# Designing a minibinder against a bacterial DUF961 domain-containing protein

Target sequence: MNQQIILLYAGQYRIVDERTGEINEGVTCNYYFNTNLTAEDHENGTKGTRPAKGVMDYETMSKIKKAPALYNAEFELKIGADMKPVLRVKDLEFVDEVQIVPLGVLQAAAAAETGDSKEAKDSKVSKEVKK

Starting binder sequence: SSKKEREIRRIFRKVLRELEKEYGDKISRMELIKLALKRIAKDRPDIARFFRKQLAAVEEEFEALGINSPQADELFEQALDQLMQKYARMN

This is the structural model for those sequences.
Amino acid sequence: MNQQIILLYAGQYRIVDERTGEINEGVTCNYYFNTNLTAEDHENGTKGTRPAKGVMDYETMSKIKKAPALYNAEFELKIGADMKPVLRVKDLEFVDEVQIVPLGVLQAAAAAETGDSKEAKDSKVSKEVKK
Amino acid sequence: SSKKEREIRRIFRKVLRELEKEYGDKISRMELIKLALKRIAKDRPDIARFFRKQLAAVEEEFEALGINSPQADELFEQALDQLMQKYARMN
Repeated sequence: MNQQIILLYAGQYRIVDERTGEINEGVTCNYYFNTNLTAEDHENGTKGTRPAKGVMDYETMSKIKKAPALYNAEFELKIGADMKPVLRVKDLEFVDEVQIVPLGVLQAAAAAETGDSKEAKDSKVSKEVKK
Repeated sequence: SSKKEREIRRIFRKVLRELEKEYGDKISRMELIKLALKRIAKDRPDIARFFRKQLAAVEEEFEALGINSPQADELFEQALDQLMQKYARMN
């Protein structure tokens, strides 16, 4: 299953049990499954969207260029021995960087640009549409 | 294990085919599977109880993460497939 995500954090770990020699390794991550994230109020009084927690193979860290960033992710669901569902990130492909910008700042910048170039923007759009 | 797995898959396939004819694409695949469990409960309540419990945990994860169709449907089917294997091994 493929989905574009916002990866917020990834941390690689490798722990070796000194008694048995067993290796526990991987990558933990936090991400938003939906990239069109907006402010939300919920019926129970909670606000916003909690980022997902995920796990990846140790080797997948080499595909993580930056965070926060936009990635094409391949997911699989695994039911563990304890019968608990785990959504695993099987693979990642870097797409682009992301920024979190206050909406008021972004709207003010867009309004200033639209105000200055509104006639030019409208002219460009009309010209492209008629083409 | 193989025989039990084939039996459980046959039960689900029969009921899901009937519901697919009845509902088509009017409801999500995830909802179709949940309806199948209700029908299975009439004849095999032990099976329905197990799958309903385990798939409810999967659905809770989807709601917490904001996972919707069609991604939710694909992952829910993956869960169902794995649960059929695990059920067969437990019995």

All structures and binding outcomes here are computational predictions, and none has been measured.

## Helix 4 and the loop before it

What does L75A+Q78H, in the binder's helix 4, do to the starting design?

Prediction: The design ranks far worse, and the start remains the current lead. Binder L75 originally packs against target M1 and L87, while binder Q78 hydrogen-bonds to the backbone of target L77. After the swaps, the binder cannot be placed on the target with confidence. Alanine removes most of a hydrophobic side chain, and histidine may not reproduce glutamine's hydrogen bond, but either or both could be responsible.

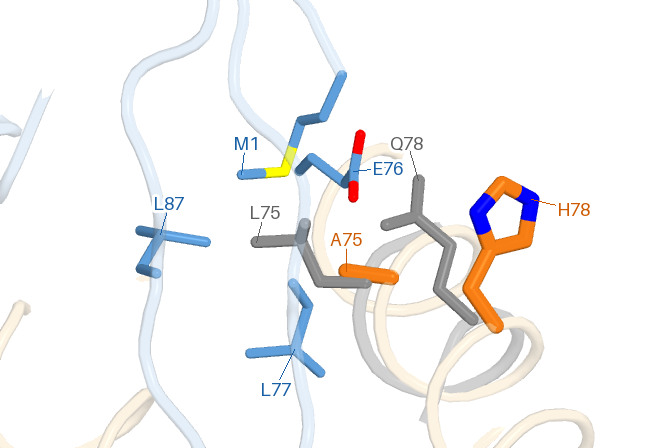
L75A+Q78H near target M1, E76, L77 and L87, with old side chains in gray, new ones in orange and target residues in blue. Dashes in these pictures mark polar contacts in a single prediction; the description keeps to bonds found in a majority of the models.

How does Q71L+E74Y, also in helix 4, compare with the start?

Prediction: It outperforms the start in silico and becomes the current lead. Binder Q71 lies against target M1 and F33 and hydrogen-bonds to target Q3, whereas L71 gives up that bond and packs against target Q3, F33 and F75. Binder Y74 touches target M1, as the glutamate did.

Nearby contacts shift too. Binder V58 gains target L77, binder P70 reaches M1, and binder L75 trades M1 for target F75. Binder A57 loses target P85, and binder G66 loses its backbone hydrogen bond to target N34. More hydrophobic side chains plausibly suit this aromatic and methionine surface, though the gain belongs to the pair.

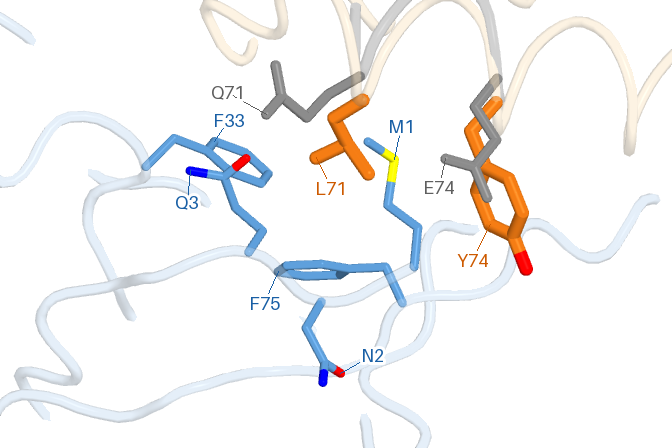
Q71L+E74Y with target M1, N2, Q3, F33 and F75.

What happens with I67V, in the binder loop between helices 3 and 4?

Prediction: This design ranks higher, so V67 is carried forward. Both isoleucine and valine pack against target F33, leaving the contacts with no explanation for the gain. Valine keeps the branched, hydrophobic shape with one less carbon and may simply fit more easily.

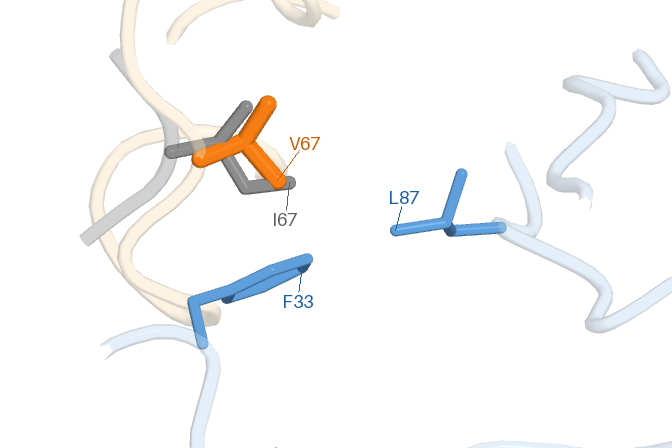
I67V with target F33 and L87.

How does the current lead respond to A79M in helix 4?

Prediction: The design underperforms it in silico, and A79 stays. Binder A79 only grazes target L77 and I79, while methionine packs against target L77 and P85. Binder E60 also gains a salt bridge to target R50, and binder E61 and F62 pick up target L87 and L77, respectively. However, binder V58 loses L77, and binder L65 loses target A52 and L87. The larger side chain may disturb the way helix 3 sits, so that its new contacts come at the expense of useful ones.

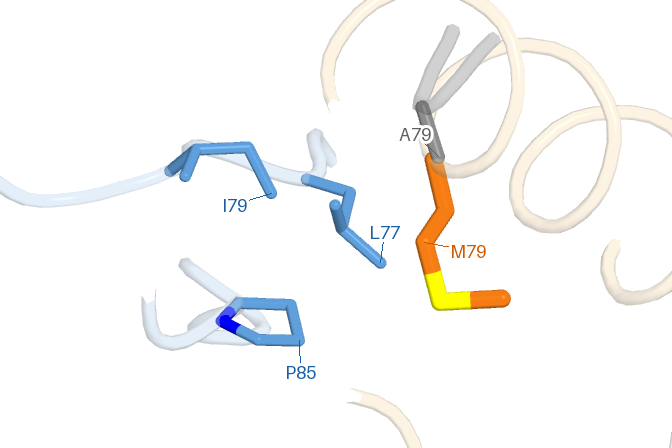
A79M with target L77, I79 and P85.

What about L75M, in the same helix?

Prediction: The ranking is far worse, and the current lead keeps L75. Both side chains contact target F75, E76, L77 and L87. Elsewhere, binder N68 gains a hydrogen bond to target Q3 and binder P70 loses target M1, changes that hardly explain so large a drop. Leucine's branched shape may fill this site better than flexible methionine, which would also fit the result for the design containing L75A.

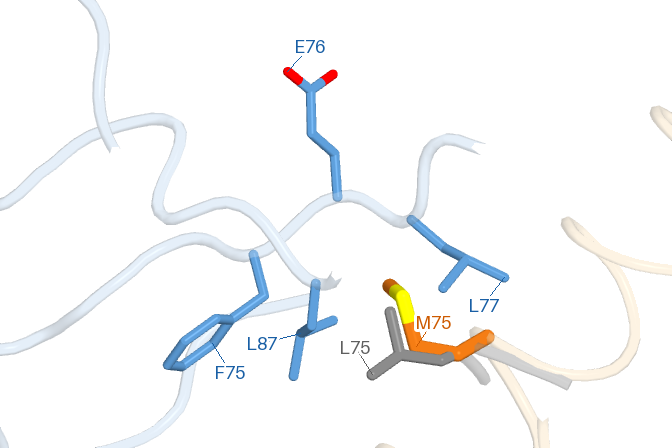
L75M with target F75, E76, L77 and L87.

## Helix 3 beside target P85

Where does E61L, in the binder's helix 3, rank?

Prediction: It ranks better and becomes the current lead. Binder E61 scarcely reaches target P85, whereas leucine packs against both P85 and V86. Replacing a charged group with a hydrocarbon side chain probably suits this nonpolar stretch of target strand.

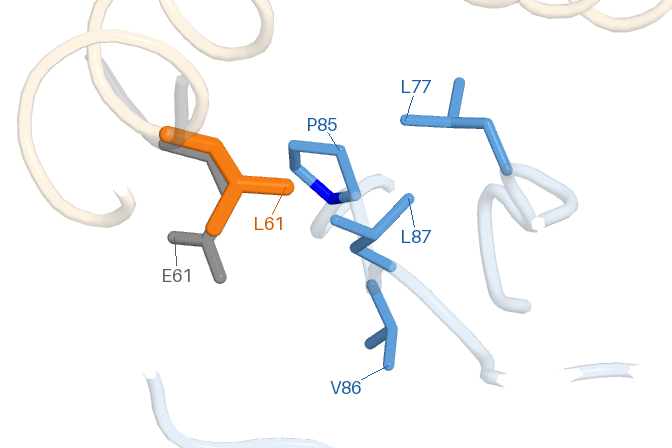
E61L with target L77, P85, V86 and L87.

What does L61Y do at that same position?

Prediction: The two designs rank about level, so L61 is retained. Tyrosine keeps target P85 and V86, adds target L77 and L87, and hydrogen-bonds to the L87 backbone. Meanwhile, binder A57 loses P85 and binder V58 loses L77. These gains and losses may cancel, and the position appears to accept either an aliphatic or an aromatic side chain.

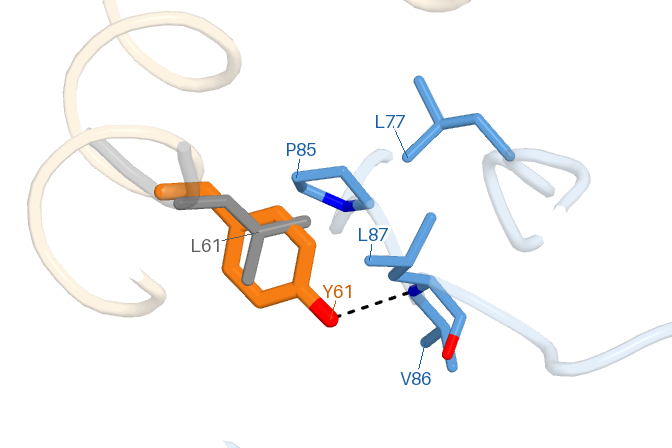
L61Y with target L77, P85, V86 and L87.

## The loop and the length of helix 3

How does N68P, in the binder's loop, fare?

Prediction: The design outperforms the current lead in silico and replaces it. Binder N68 has no consistent contact with the target, but proline packs against target F33, while binder P70 loses target M1. Proline rings often sit well against aromatic rings, and proline also restricts the backbone, so better packing or a steadier loop could account for the gain.

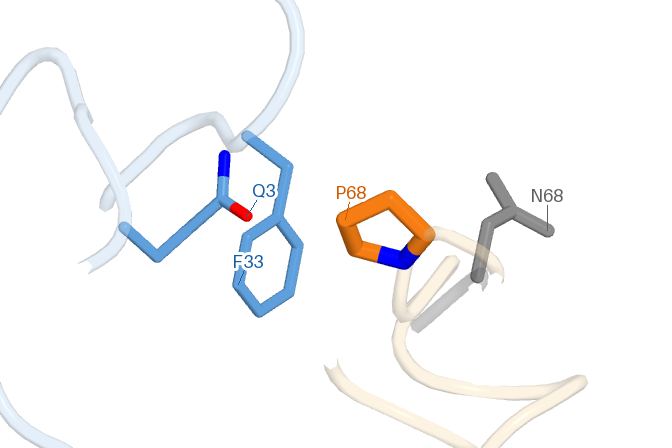
N68P with target Q3 and F33.

What is the effect of Q54V, earlier in helix 3?

Prediction: The ranking barely moves, and Q54 stays. Binder Q54 rests against target M83, while the shorter valine contacts target I79 instead. Binder K86 loses its hydrogen bond to the backbone of target G80. Exchanging one hydrophobic neighbour for another seems to bring no net benefit.

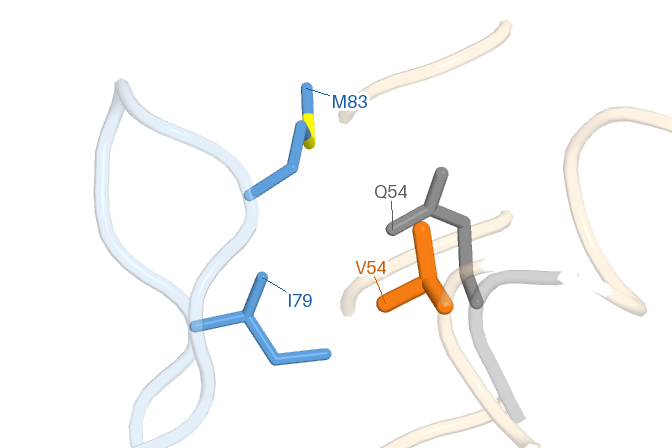
Q54V with target I79 and M83.

And Q54E?

Prediction: This design ranks about the same as the current lead, which is kept. Glutamate is close to glutamine in size and lies against target M83 in the same way. Its negative charge seems to matter little here.

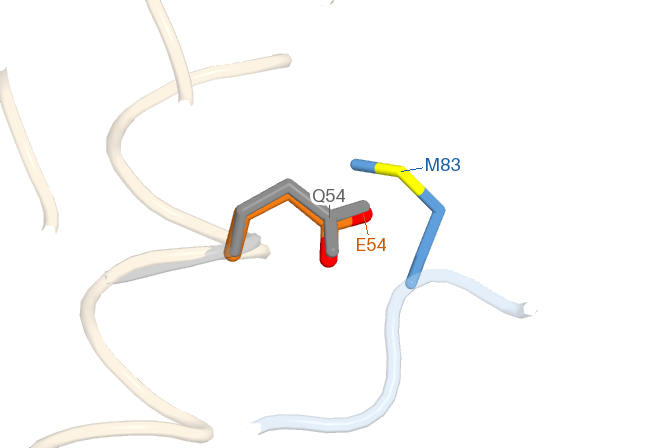
Q54E with target M83.

What follows from V67Y, back in the loop?

Prediction: The design ranks far lower, so V67 remains. Valine packs against target F33, but tyrosine finds no stable contact with the target, and binder P68 loses F33 as well. Binder L65 now touches F33 and binder L71 reaches target M1, apparently without making up the loss. Taken with I67V, this suggests that the site favors a compact side chain and that a large ring dislodges the loop.

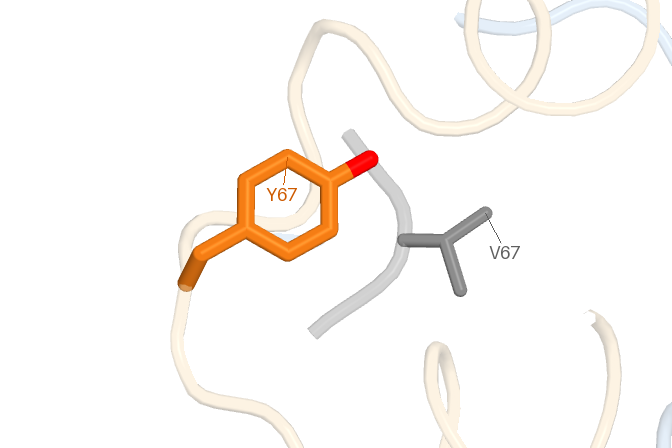
V67Y, with the old binder laid onto the new pose and no target residue close enough to be drawn.

How does the helix 3 pair Q54M+F62L compare?

Prediction: It is roughly tied with the current lead, and neither swap is adopted. Binder M54 contacts target M83 as glutamine does, and binder L62, like the phenylalanine, only brushes target L77. Binder L71 gains target M1, while binder V58 loses L77 and binder K86 loses its bond to the target G80 backbone. The result fits a tolerant position 54, although opposing effects of the two swaps cannot be excluded.

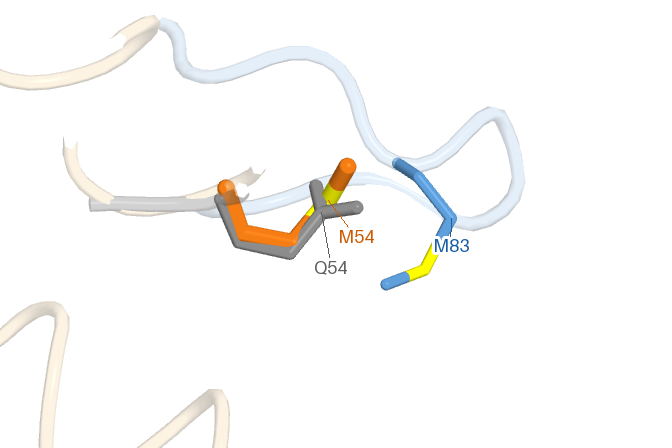
Q54M with target M83.

What does the loop swap G66Y do?

Prediction: There is no clear change in rank, and G66 is kept. Binder G66 lies just within reach of target F33, whereas tyrosine packs against target T49. Unlike its neighbour at 67, this position accepts a ring, perhaps because it faces a different part of the surface.

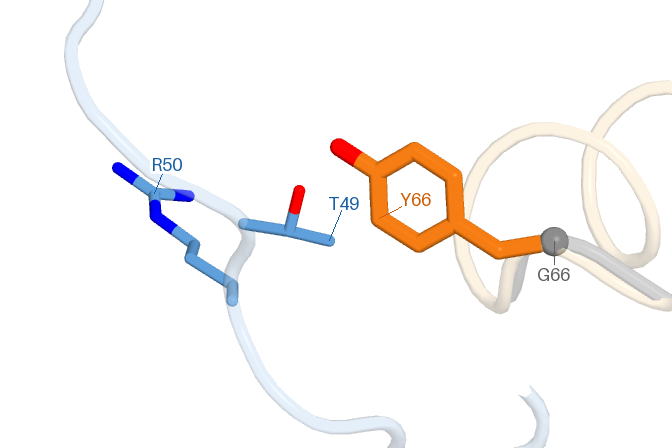
G66Y with target T49 and R50.

How does F62M perform alone in helix 3?

Prediction: It ranks alongside the current lead, which keeps F62. The phenylalanine makes only marginal contact with target L77, and methionine makes no lasting target contact. Together with the design containing F62L, this suggests that binder position 62 now contributes little directly to the interface.

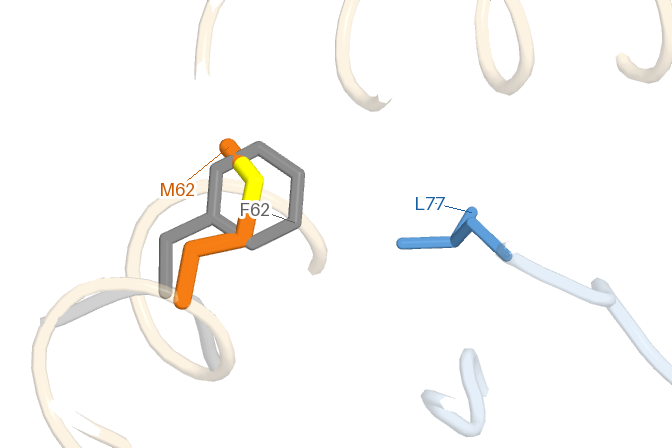
F62M with target L77.

What about F50M, further back along that helix?

Prediction: The rank is essentially unchanged, and F50 stays. Binder F50 packs against target M83, and methionine does not hold that contact. It is probably dispensable, perhaps because binder Q54 and K86 also cover M83.

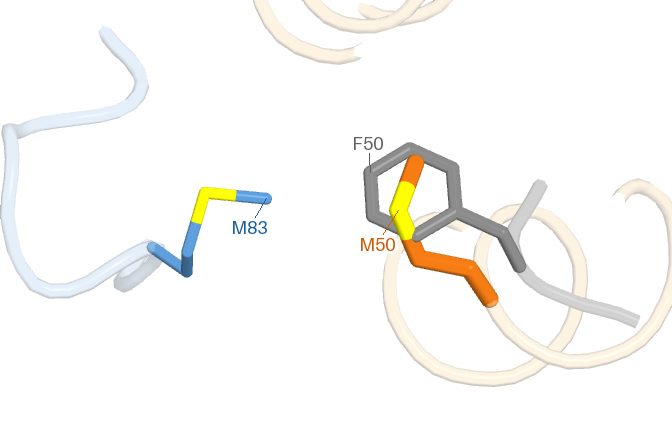
F50M with target M83.

## Helix 4 facing target M1 and I79

How does Y74R+L83A, in the binder's helix 4, rank?

Prediction: The design ranks lower, and the current lead stands. Arginine at binder position 74 still lies against target M1, but shortening binder L83 to alanine removes its packing against target I79. Binder Q54 picks up I79 and a hydrogen bond to the target M83 backbone, while binder L75 loses target L77. Lost hydrophobic packing is a plausible cause, though the effects of the two swaps cannot be separated.

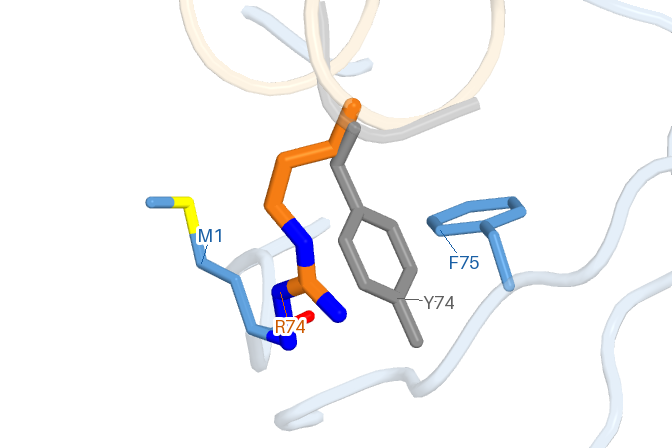
Y74R with target M1 and F75.

## What the target wants from a binder

The best design overall carries E61L+I67V+N68P+Q71L+E74Y. It ranks far better than the start, and its interface is predicted with confidence.

Final binder sequence: SSKKEREIRRIFRKVLRELEKEYGDKISRMELIKLALKRIAKDRPDIARFFRKQLAAVEELFEALGVPSPLADYLFEQALDQLMQKYARMN

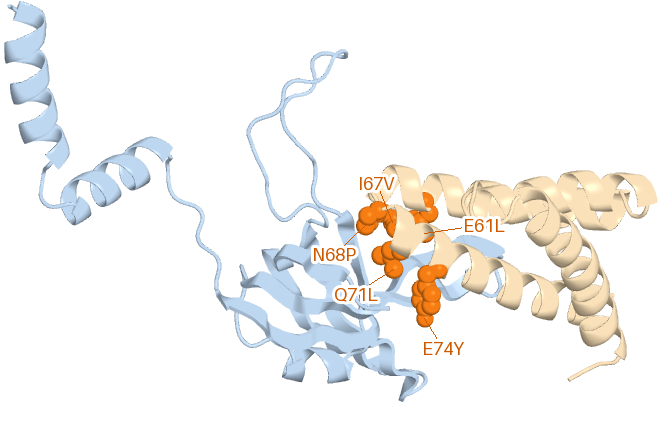
The whole final complex, with the target in pale blue, the binder in pale orange and side chains that differ from the start as orange spheres.

The predictions favor well-fitted hydrophobic packing across the target's strands and around target F33. Leucine is preferred at binder position 75, against target F75, E76, L77 and L87. Binder position 61 does well with leucine or tyrosine against target P85 and V86, flanked by binder A57, V58 and L65. At target F33, the predictions favor a compact valine at binder position 67 and proline at 68. Binder L71 and Y74, favored as a pair, cover target Q3, F33, F75 and M1.

Along helix 4, binder Q78, Q82 and K86 hydrogen-bond to the target backbone between L77 and G80, and binder L83 packs against target I79. Keeping these is reasonable, although none is swapped on its own. Binder positions 50, 54, 62 and 66 tolerate the swaps tried, without gain.

The predictions argue against methionine at binder positions 75 and 79, tyrosine at 67, a return to glutamate at 61, and the pairs L75A+Q78H and Y74R+L83A. Added bulk appears to help only where it leaves the neighbouring contacts intact.